How can a small helical protein grip a surface where greasy side chains lie among charges and polar backbone groups? Burying hydrocarbon is generally favorable, but a polar group that loses its water needs a new partner. This is the problem posed by the target, a DRBM domain-containing protein from Omphalotaceae.

Target sequence, possibly a single domain of the protein: MNEDYQESGRQSSVLSFEESCTGRSDQAVWTVVCKVDGEIKGTGTATTKAEAKNLASKQALEALGESTA

Starting minibinder, 77 residues: DILEVVREIIKEAKKEVPPEHRDEVEEIAKELEKLAKKGSPRAKKKIFALFIRLGALPENNSEDFNRLIKKYLKIIQ

The two are predicted to dock like this:
Amino acid sequence: MNEDYQESGRQSSVLSFEESCTGRSDQAVWTVVCKVDGEIKGTGTATTKAEAKNLASKQALEALGESTA
Amino acid sequence: DILEVVREIIKEAKKEVPPEHRDEVEEIAKELEKLAKKGSPRAKKKIFALFIRLGALPENNSEDFNRLIKKYLKIIQ
Repeated sequence: MNEDYQESGRQSSVLSFEESCTGRSDQAVWTVVCKVDGEIKGTGTATTKAEAKNLASKQALEALGESTA
Repeated sequence: DILEVVREIIKEAKKEVPPEHRDEVEEIAKELEKLAKKGSPRAKKKIFALFIRLGALPENNSEDFNRLIKKYLKIIQ
């Protein structure tokens, strides 16, 4: 039984928000990457994590065809 | 079936979202329940888009929230 192969599919999240903070502590810039099915669908960069996530999610929705107006 | 999973996801999102986003979570929850009751392929796609919006609101997403989204996608496959 190939136990290693069984787990690889479960570890690839269908939806994930990868969050990172870069820069100096007093000049932090948040980057959020929204991945769908292992592919980057949106990225956002802002001085707050919440805004960066909002930007990433909006871009991902556009990539998935949800922004039709 | 889909409705049950959607309700679980709403419950997890409400636990994790700060009070300032609570009104938005309620509006998203109402739409999610409406779409889940329809069960059409178009409704299922819109549900996933709303999950993305829910996941963007809290500072941190719980393991349970992420697991429930994966469970939803297994159901609609």

The site combines strand residues Val14, Leu15, Phe17 and Val36 with helix residues Lys53, Ser57, Leu61 and Leu64, bordered by loops. The binder meets it mainly with helices 3 and 4 and the loop between them. All structures and outcomes here are computed predictions about the interface, not measurements. Each mutant is made from, and compared with, the best design so far, called the reference.

Q: Are Gly39Asn and Pro58Met together neutral as far as predicted binding goes?

A: No, they are predicted to be beneficial, and this mutant becomes the reference. Both lie in binder loops. Position 39 makes no lasting target contact, and position 58 hydrogen-bonds through its backbone to target Lys53 with either side chain. The contacts do not explain the gain.

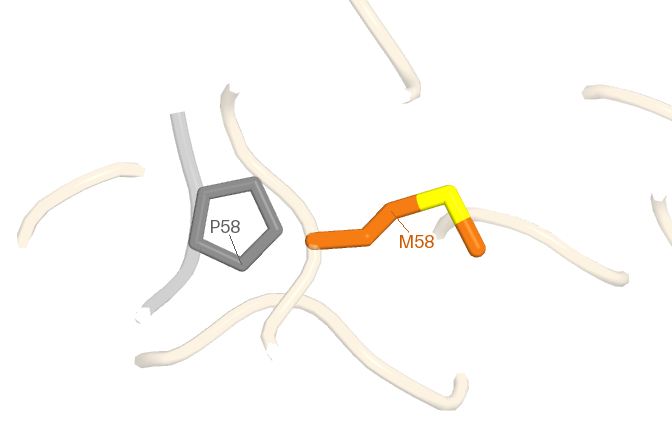
Pro58Met is shown with the old side chain gray and the new one orange; target residues, blue in close-ups, are too distant to appear here. These views use one predicted model apiece and draw its polar contacts as dashes; the discussion ignores those that don't recur across predictions.

Q: After Ala56Phe, Asn66Val and Lys70Leu, does modelled binding go down?

A: Yes, it is predicted to fall, and the mutant cannot be placed reliably. In the reference, Ala56 rests against target Phe17 and Lys53, Asn66 hydrogen-bonds to the backbone of target Val14 and Leu15, and Lys70 touches Val14. Valine's side chain cannot make those bonds, and phenylalanine may be too bulky.

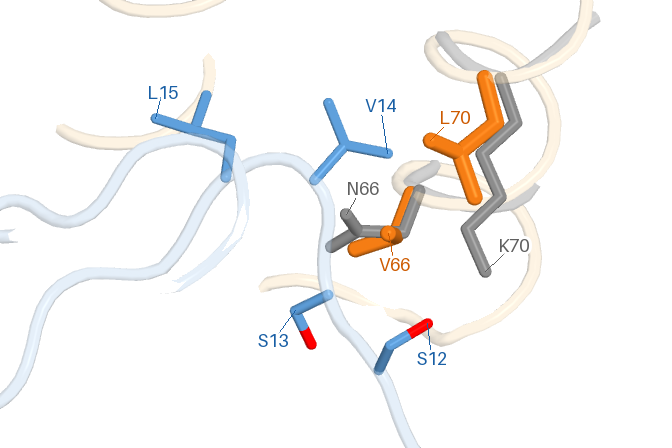
Lys70Leu and Asn66Val are laid onto the earlier design's pose beside target Ser12, Ser13, Val14 and Leu15.

Q: How would predicted binding shift if the binder took on Ile52Val and Ala56Leu?

A: It is expected to weaken greatly, and no dependable arrangement emerges. In the reference, Ile52 on helix 3 lies against target Leu15, Ser57 and Leu61. Shortening it while enlarging Ala56, one turn away, may spoil the helix's fit.

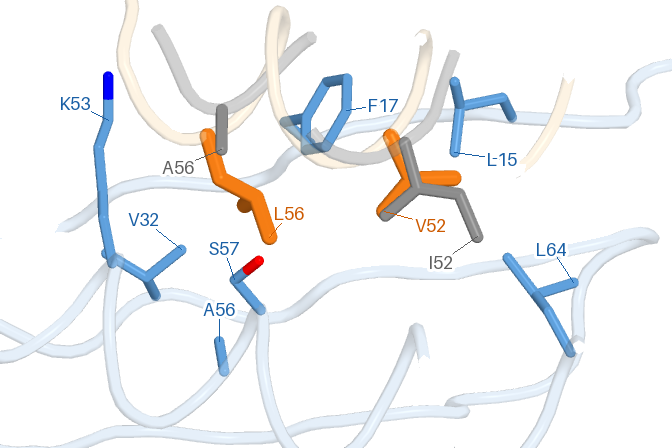
Binder mutations Ile52Val and Ala56Leu appear with target Leu15, Phe17, Lys53, Ser57 and Leu64.

Q: Do Glu12Gln and Lys45Arg strengthen the binder's modelled hold?

A: No, predicted binding stays roughly level, and the reference stands. Binder position 12 is off the interface. Lys45 grazes target Leu64, Gly65 and Glu66, while arginine grazes only Glu66. New contacts elsewhere, including a hydrogen bond from binder Asn61 to the backbone of target Phe17, bring no net benefit.

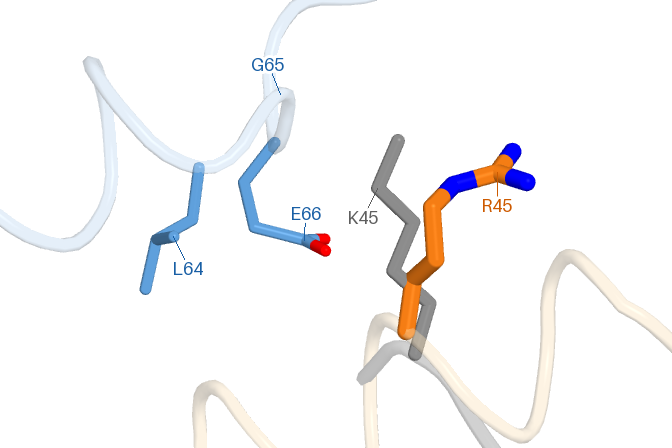
Lys45Arg is shown near target Leu64, Gly65 and Glu66.

Q: Is the combination of Lys34Arg, Glu63Arg, Ile69Leu and Lys70Arg neutral for predicted binding?

A: No, it is computed to help, and all four mutations are carried forward. On helix 4, Leu69 reaches target Leu15 as well as Val14. Arg70 keeps lysine's contact with Val14 and adds a hydrogen bond to the backbone of target Ser12, although binder Ile52 loses touch with target Ser57. Positions 34 and 63 make no steady contact, so Leu69 and Arg70 are the likelier contributors, though neither is tested alone.

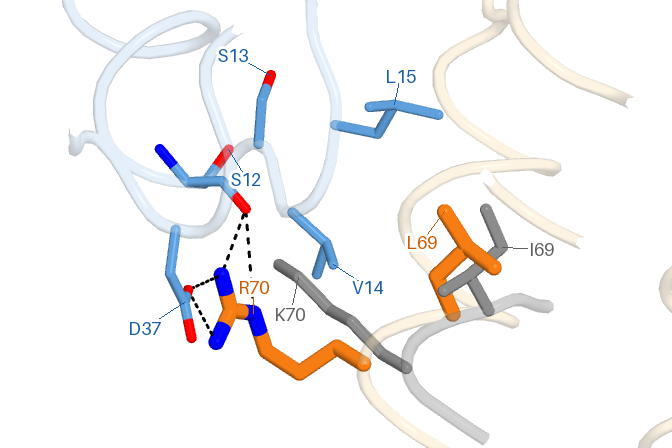
Lys70Arg and Ile69Leu appear with target Ser12, Ser13, Val14, Leu15 and Asp37.

Q: With Ala49Tyr, Gly55Gln and Leu73Arg, does predicted binding drop?

A: Yes, it drops in the model. Yet Tyr49 lies against target Leu61, Leu64 and Glu66 and bonds to the Leu64 backbone, where alanine only brushes Leu61. Gln55 settles against target Leu15 and Phe17, and Arg73 adds a salt bridge to target Asp37. These richer contacts do not explain the loss; crowding or the cost of burying polar groups might.

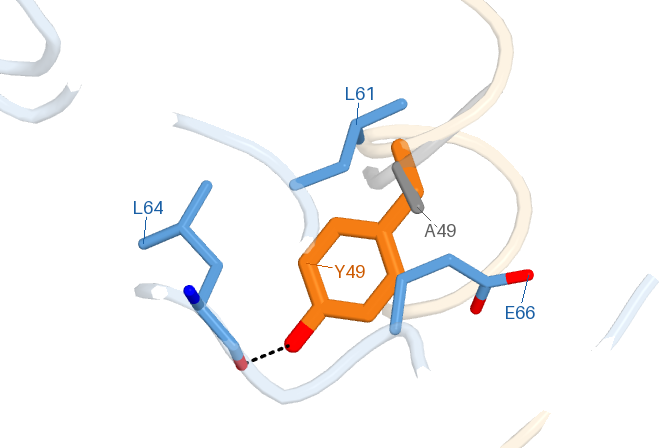
Ala49Tyr is shown with target Leu61, Leu64 and Glu66.

Q: How would modelled binding respond to Lys46Leu, Arg53Tyr and Leu73Ile?

A: It is predicted to weaken sharply. Binder Arg53 leans on target Leu61, whereas tyrosine only skims target Asn54 and Ser57. Position 73 still touches target Val14, and position 46 remains out of contact. Losing the packing against Leu61 is a plausible cause, but is not isolated.

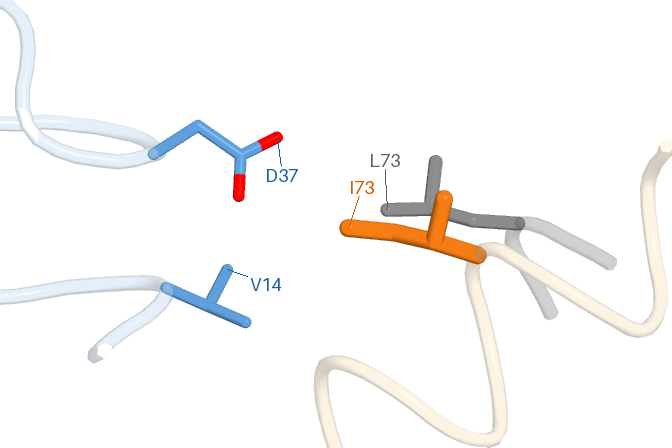
Leu73Ile is shown beside target Val14 and Asp37.

Q: Do Gly55Ala and Asn66Met tighten the predicted grip on the target?

A: No, computed binding gets weaker. Ala55 gains firmer contact with target Phe17, and Met66 touches target Leu15. However, Asn66's hydrogen bonds to the target backbone vanish, as does the bond from Arg70 to target Ser12. Hydrophobic contact seems a poor substitute for this polar pairing.

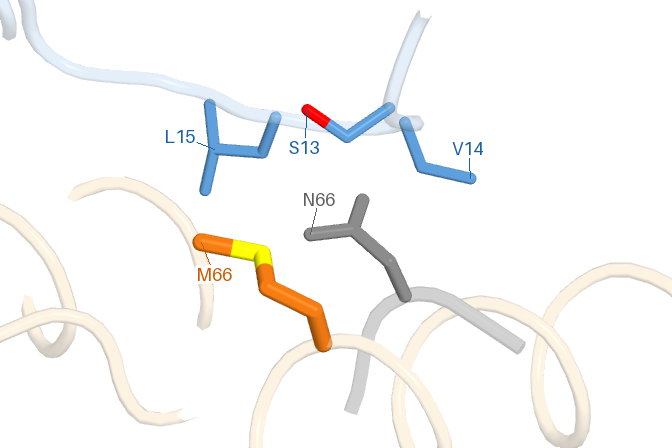
Asn66Met appears with target Ser13, Val14 and Leu15.

Q: Are Lys45Glu, Lys46Ala, Ala56Gln and Glu59Thr neutral for modelled binding?

A: No, they are predicted to be very detrimental, leaving the binder's placement uncertain. In the reference, Lys45 bonds to the backbone of target Leu64, Ala56 meets target Phe17, and Glu59 brushes target Lys53. Glutamate at 45 cannot donate that bond and may repel target Glu66, while glutamine may crowd position 56.

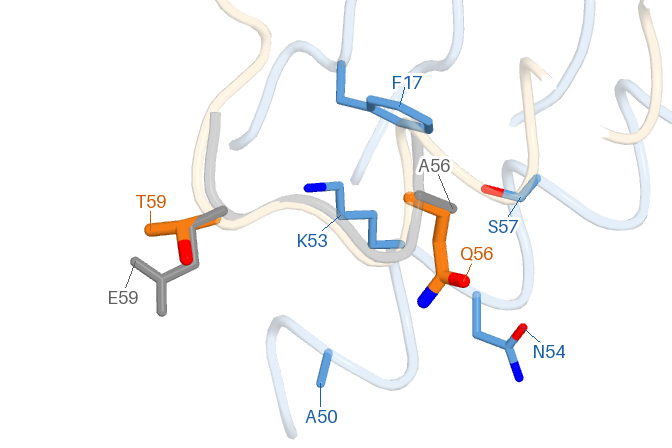
Ala56Gln and Glu59Thr are shown with target Phe17, Lys53, Asn54 and Ser57.

Q: After Ile52Arg, Phe65Tyr and Arg70Gly, does computed binding decline?

A: Yes, the predicted decline is steep, with no trustworthy bound arrangement. Arginine puts a charge where Ile52 meets the greasy target Leu61, and glycine removes the side chain that reaches target Ser12 and Val14. Either could be costly, and an effect from binder position 65, which grazes target Leu15, cannot be excluded.

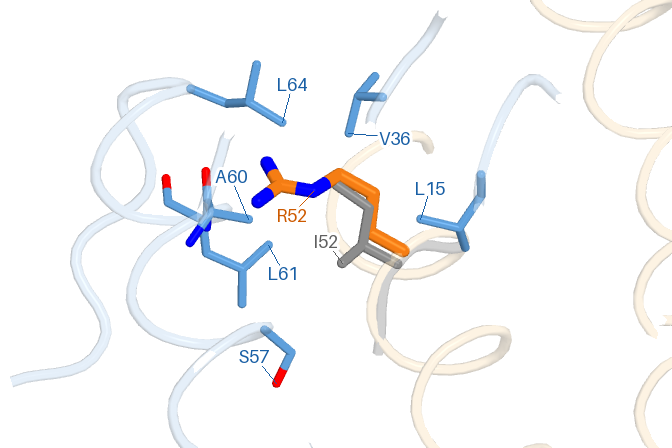
Ile52Arg is laid onto the earlier design's pose among target Leu15, Val36, Ser57, Leu61 and Leu64.

Q: What would happen to predicted binding with Lys45Asp, Ala56Ser, Asn61Glu and Asn66Val?

A: It is expected to be far weaker, and the model finds no convincing placement. The new side chains at 45 and 66 cannot reproduce the reference's hydrogen bonds to the backbone of target Leu64, Val14 and Leu15. Serine also adds polarity beside target Phe17, and Glu61 brings a charge near the same strand. Their effects cannot be separated.

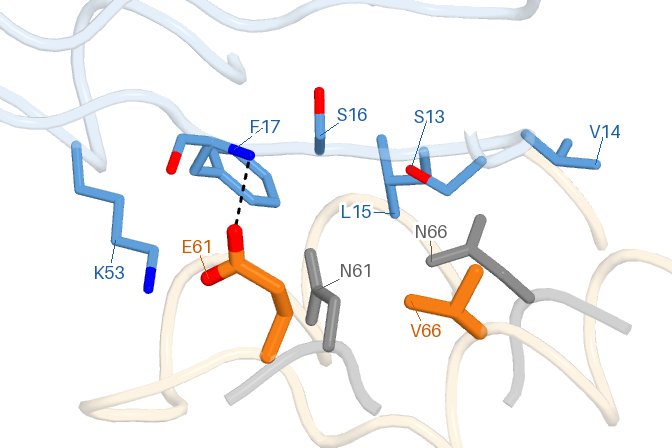
Asn66Val and Asn61Glu appear with target Ser13 through Phe17 and Lys53.

Q: Do Phe48Leu, Ala49Ile, Ala56Ile and Arg70Tyr strengthen the computed hold?

A: No, predicted binding gets much weaker, and the binder shifts. Phe48 nestles among target Val14, Val36 and Leu64, but leucine finds no steady partner. Ile49 meets target Leu64, position 56 moves from target Phe17 to Ser57 and Leu61, and Tyr70 lacks the bond to target Ser12. Redistributing bulk along helix 3 may force a poorer seating.

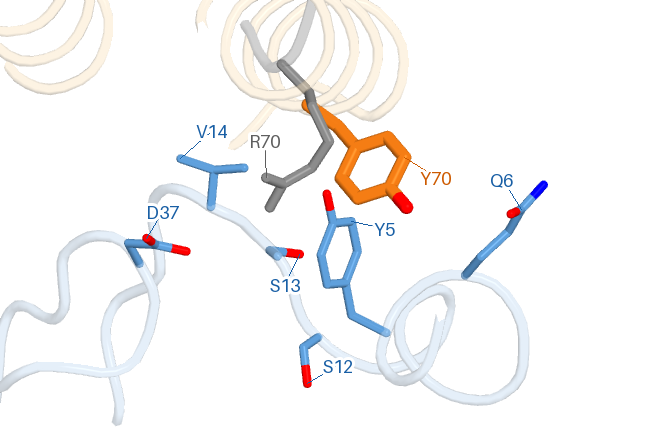
Arg70Tyr is shown with target residues including Ser12, Ser13, Val14 and Asp37.

Q: Are Glu27Arg, Leu50Asp and Asp64Pro neutral as far as computed binding goes?

A: No, they are predicted to be beneficial, and the mutant becomes the reference. These positions, on helices 2, 3 and 4, have no lasting target contact before or after. Binder Arg70 gains contact with target Gln11, so the effect may be indirect.

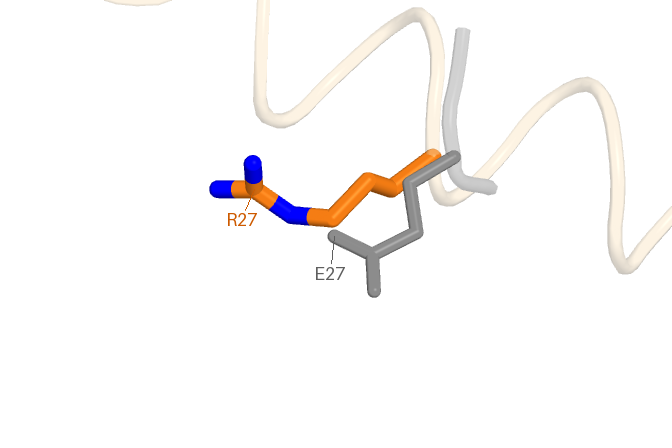
Glu27Arg is shown with no target residue close enough to draw.

Q: Following Glu59Ile and Arg70Met, does predicted binding go down?

A: Yes, it falls in the model. Met70 preserves contact with target Val14 but gives up Gln11, the Ser12 backbone bond and the salt bridge that arginine makes with Asp37 in this reference. Position 59 stays peripheral, and binder Ala56 loses target Lys53. This suggests that arginine's charged tip matters beyond its hydrocarbon stem.

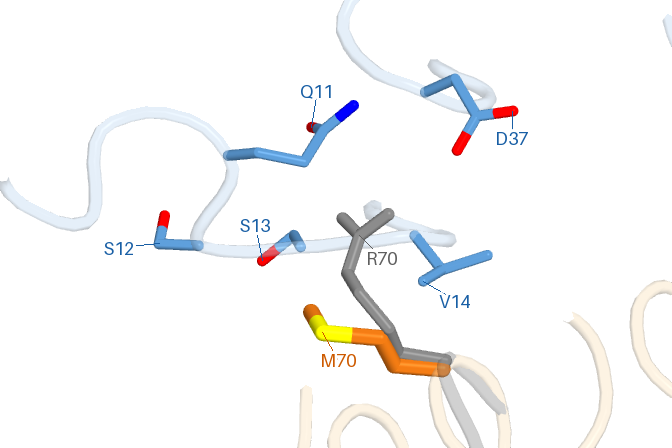
Arg70Met appears with target Gln11, Ser12, Val14 and Asp37.

Q: How would computed binding shift if the binder took on Leu32Ala and Ser40Thr?

A: It is predicted to strengthen, and both mutations are kept. Neither position, on helix 2 and the following loop, steadily touches the target. Elsewhere, binder Lys45 gains contact with target Glu66, and binder Ile52 with target Leu15, perhaps because helix 3 settles differently.

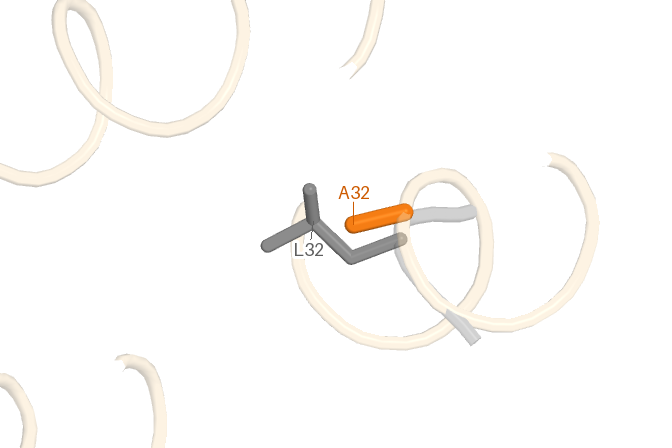
Leu32Ala is shown with no target residue within drawing range.

Q: Do Pro19Gly and Lys74Arg improve the binder's predicted hold?

A: No, modelled binding stays about the same, and neither is kept. These positions, on helices 2 and 4, make no persistent target contact in either form, which fits the unchanged result.

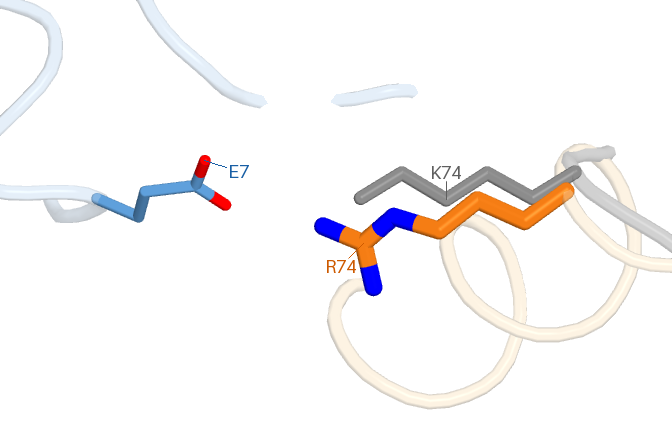
Lys74Arg is shown with target Glu7.

Q: Are Ala49His, Leu69Met and Arg70His neutral for predicted binding?

A: No, they are computed to be strongly detrimental. Met69 retains target Val14 and Leu15, and His49 adds target Leu61 and Leu64. But His70 lacks the bond to target Ser12, and binder Lys45 loses its hold on target Leu64 and Glu66. Histidine may be too short at 70, while extra bulk at 49 may displace Lys45.

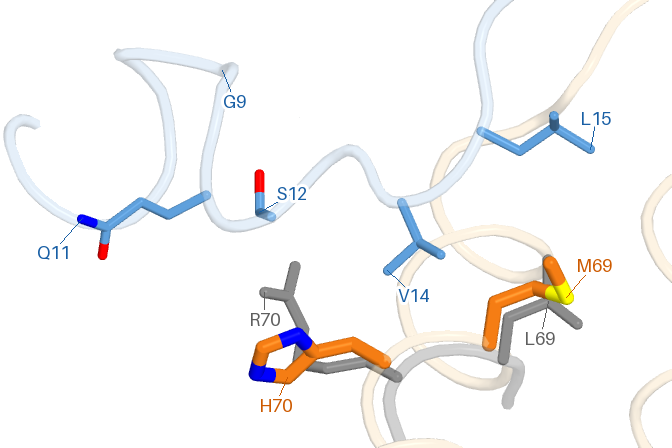
Arg70His and Leu69Met appear with target Gln11, Ser12, Val14 and Leu15.

The best design overall is the reference reached with Leu32Ala and Ser40Thr, and it is predicted to bind far better than the start, with a confidently modelled interface. It also carries Glu27Arg, Lys34Arg, Gly39Asn, Leu50Asp, Pro58Met, Glu63Arg, Asp64Pro, Ile69Leu and Lys70Arg.

Final sequence: DILEVVREIIKEAKKEVPPEHRDEVERIAKEAERLAKKNTPRAKKKIFADFIRLGALMENNSRPFNRLLRKYLKIIQ

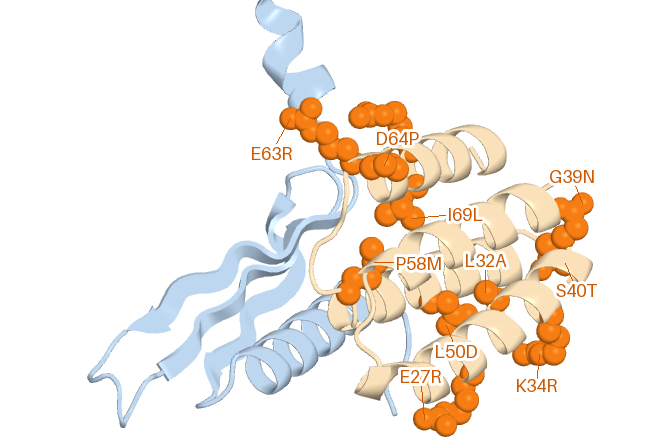
The final complex shows the target in pale blue and the binder in pale orange, with side chains that differ from the start as orange spheres.

What does this target want from a binder? Every mutant combines mutations, so lessons about single positions are inferences. The predictions favor a fitted hydrophobic center: binder Phe48 on target Val14 and Val36, Ile52 on target Leu15 and Leu61, and Leu69 and Leu73 around target Val14. Binder Arg53 covers target Leu61 with its long side chain and bonds to the backbone of target Ser67.

Around that center, they favor side chains that hydrogen-bond to the target's backbone: binder Asn66 to Val14 and Leu15, Arg70 to Ser12, and Lys45 to Leu64, though arginine appears tolerated at 45. Binder position 58 reaches target Lys53 through its own backbone. Alanine is favored at 49 and 56, where every mutant with a larger residue fares worse.

The predictions argue against acids at 45, a shorter or charged residue at 52, and trading the polar groups at 66 or 70 for packing alone. Extra contacts do not guarantee a better design, while mutations away from the interface can improve predicted binding.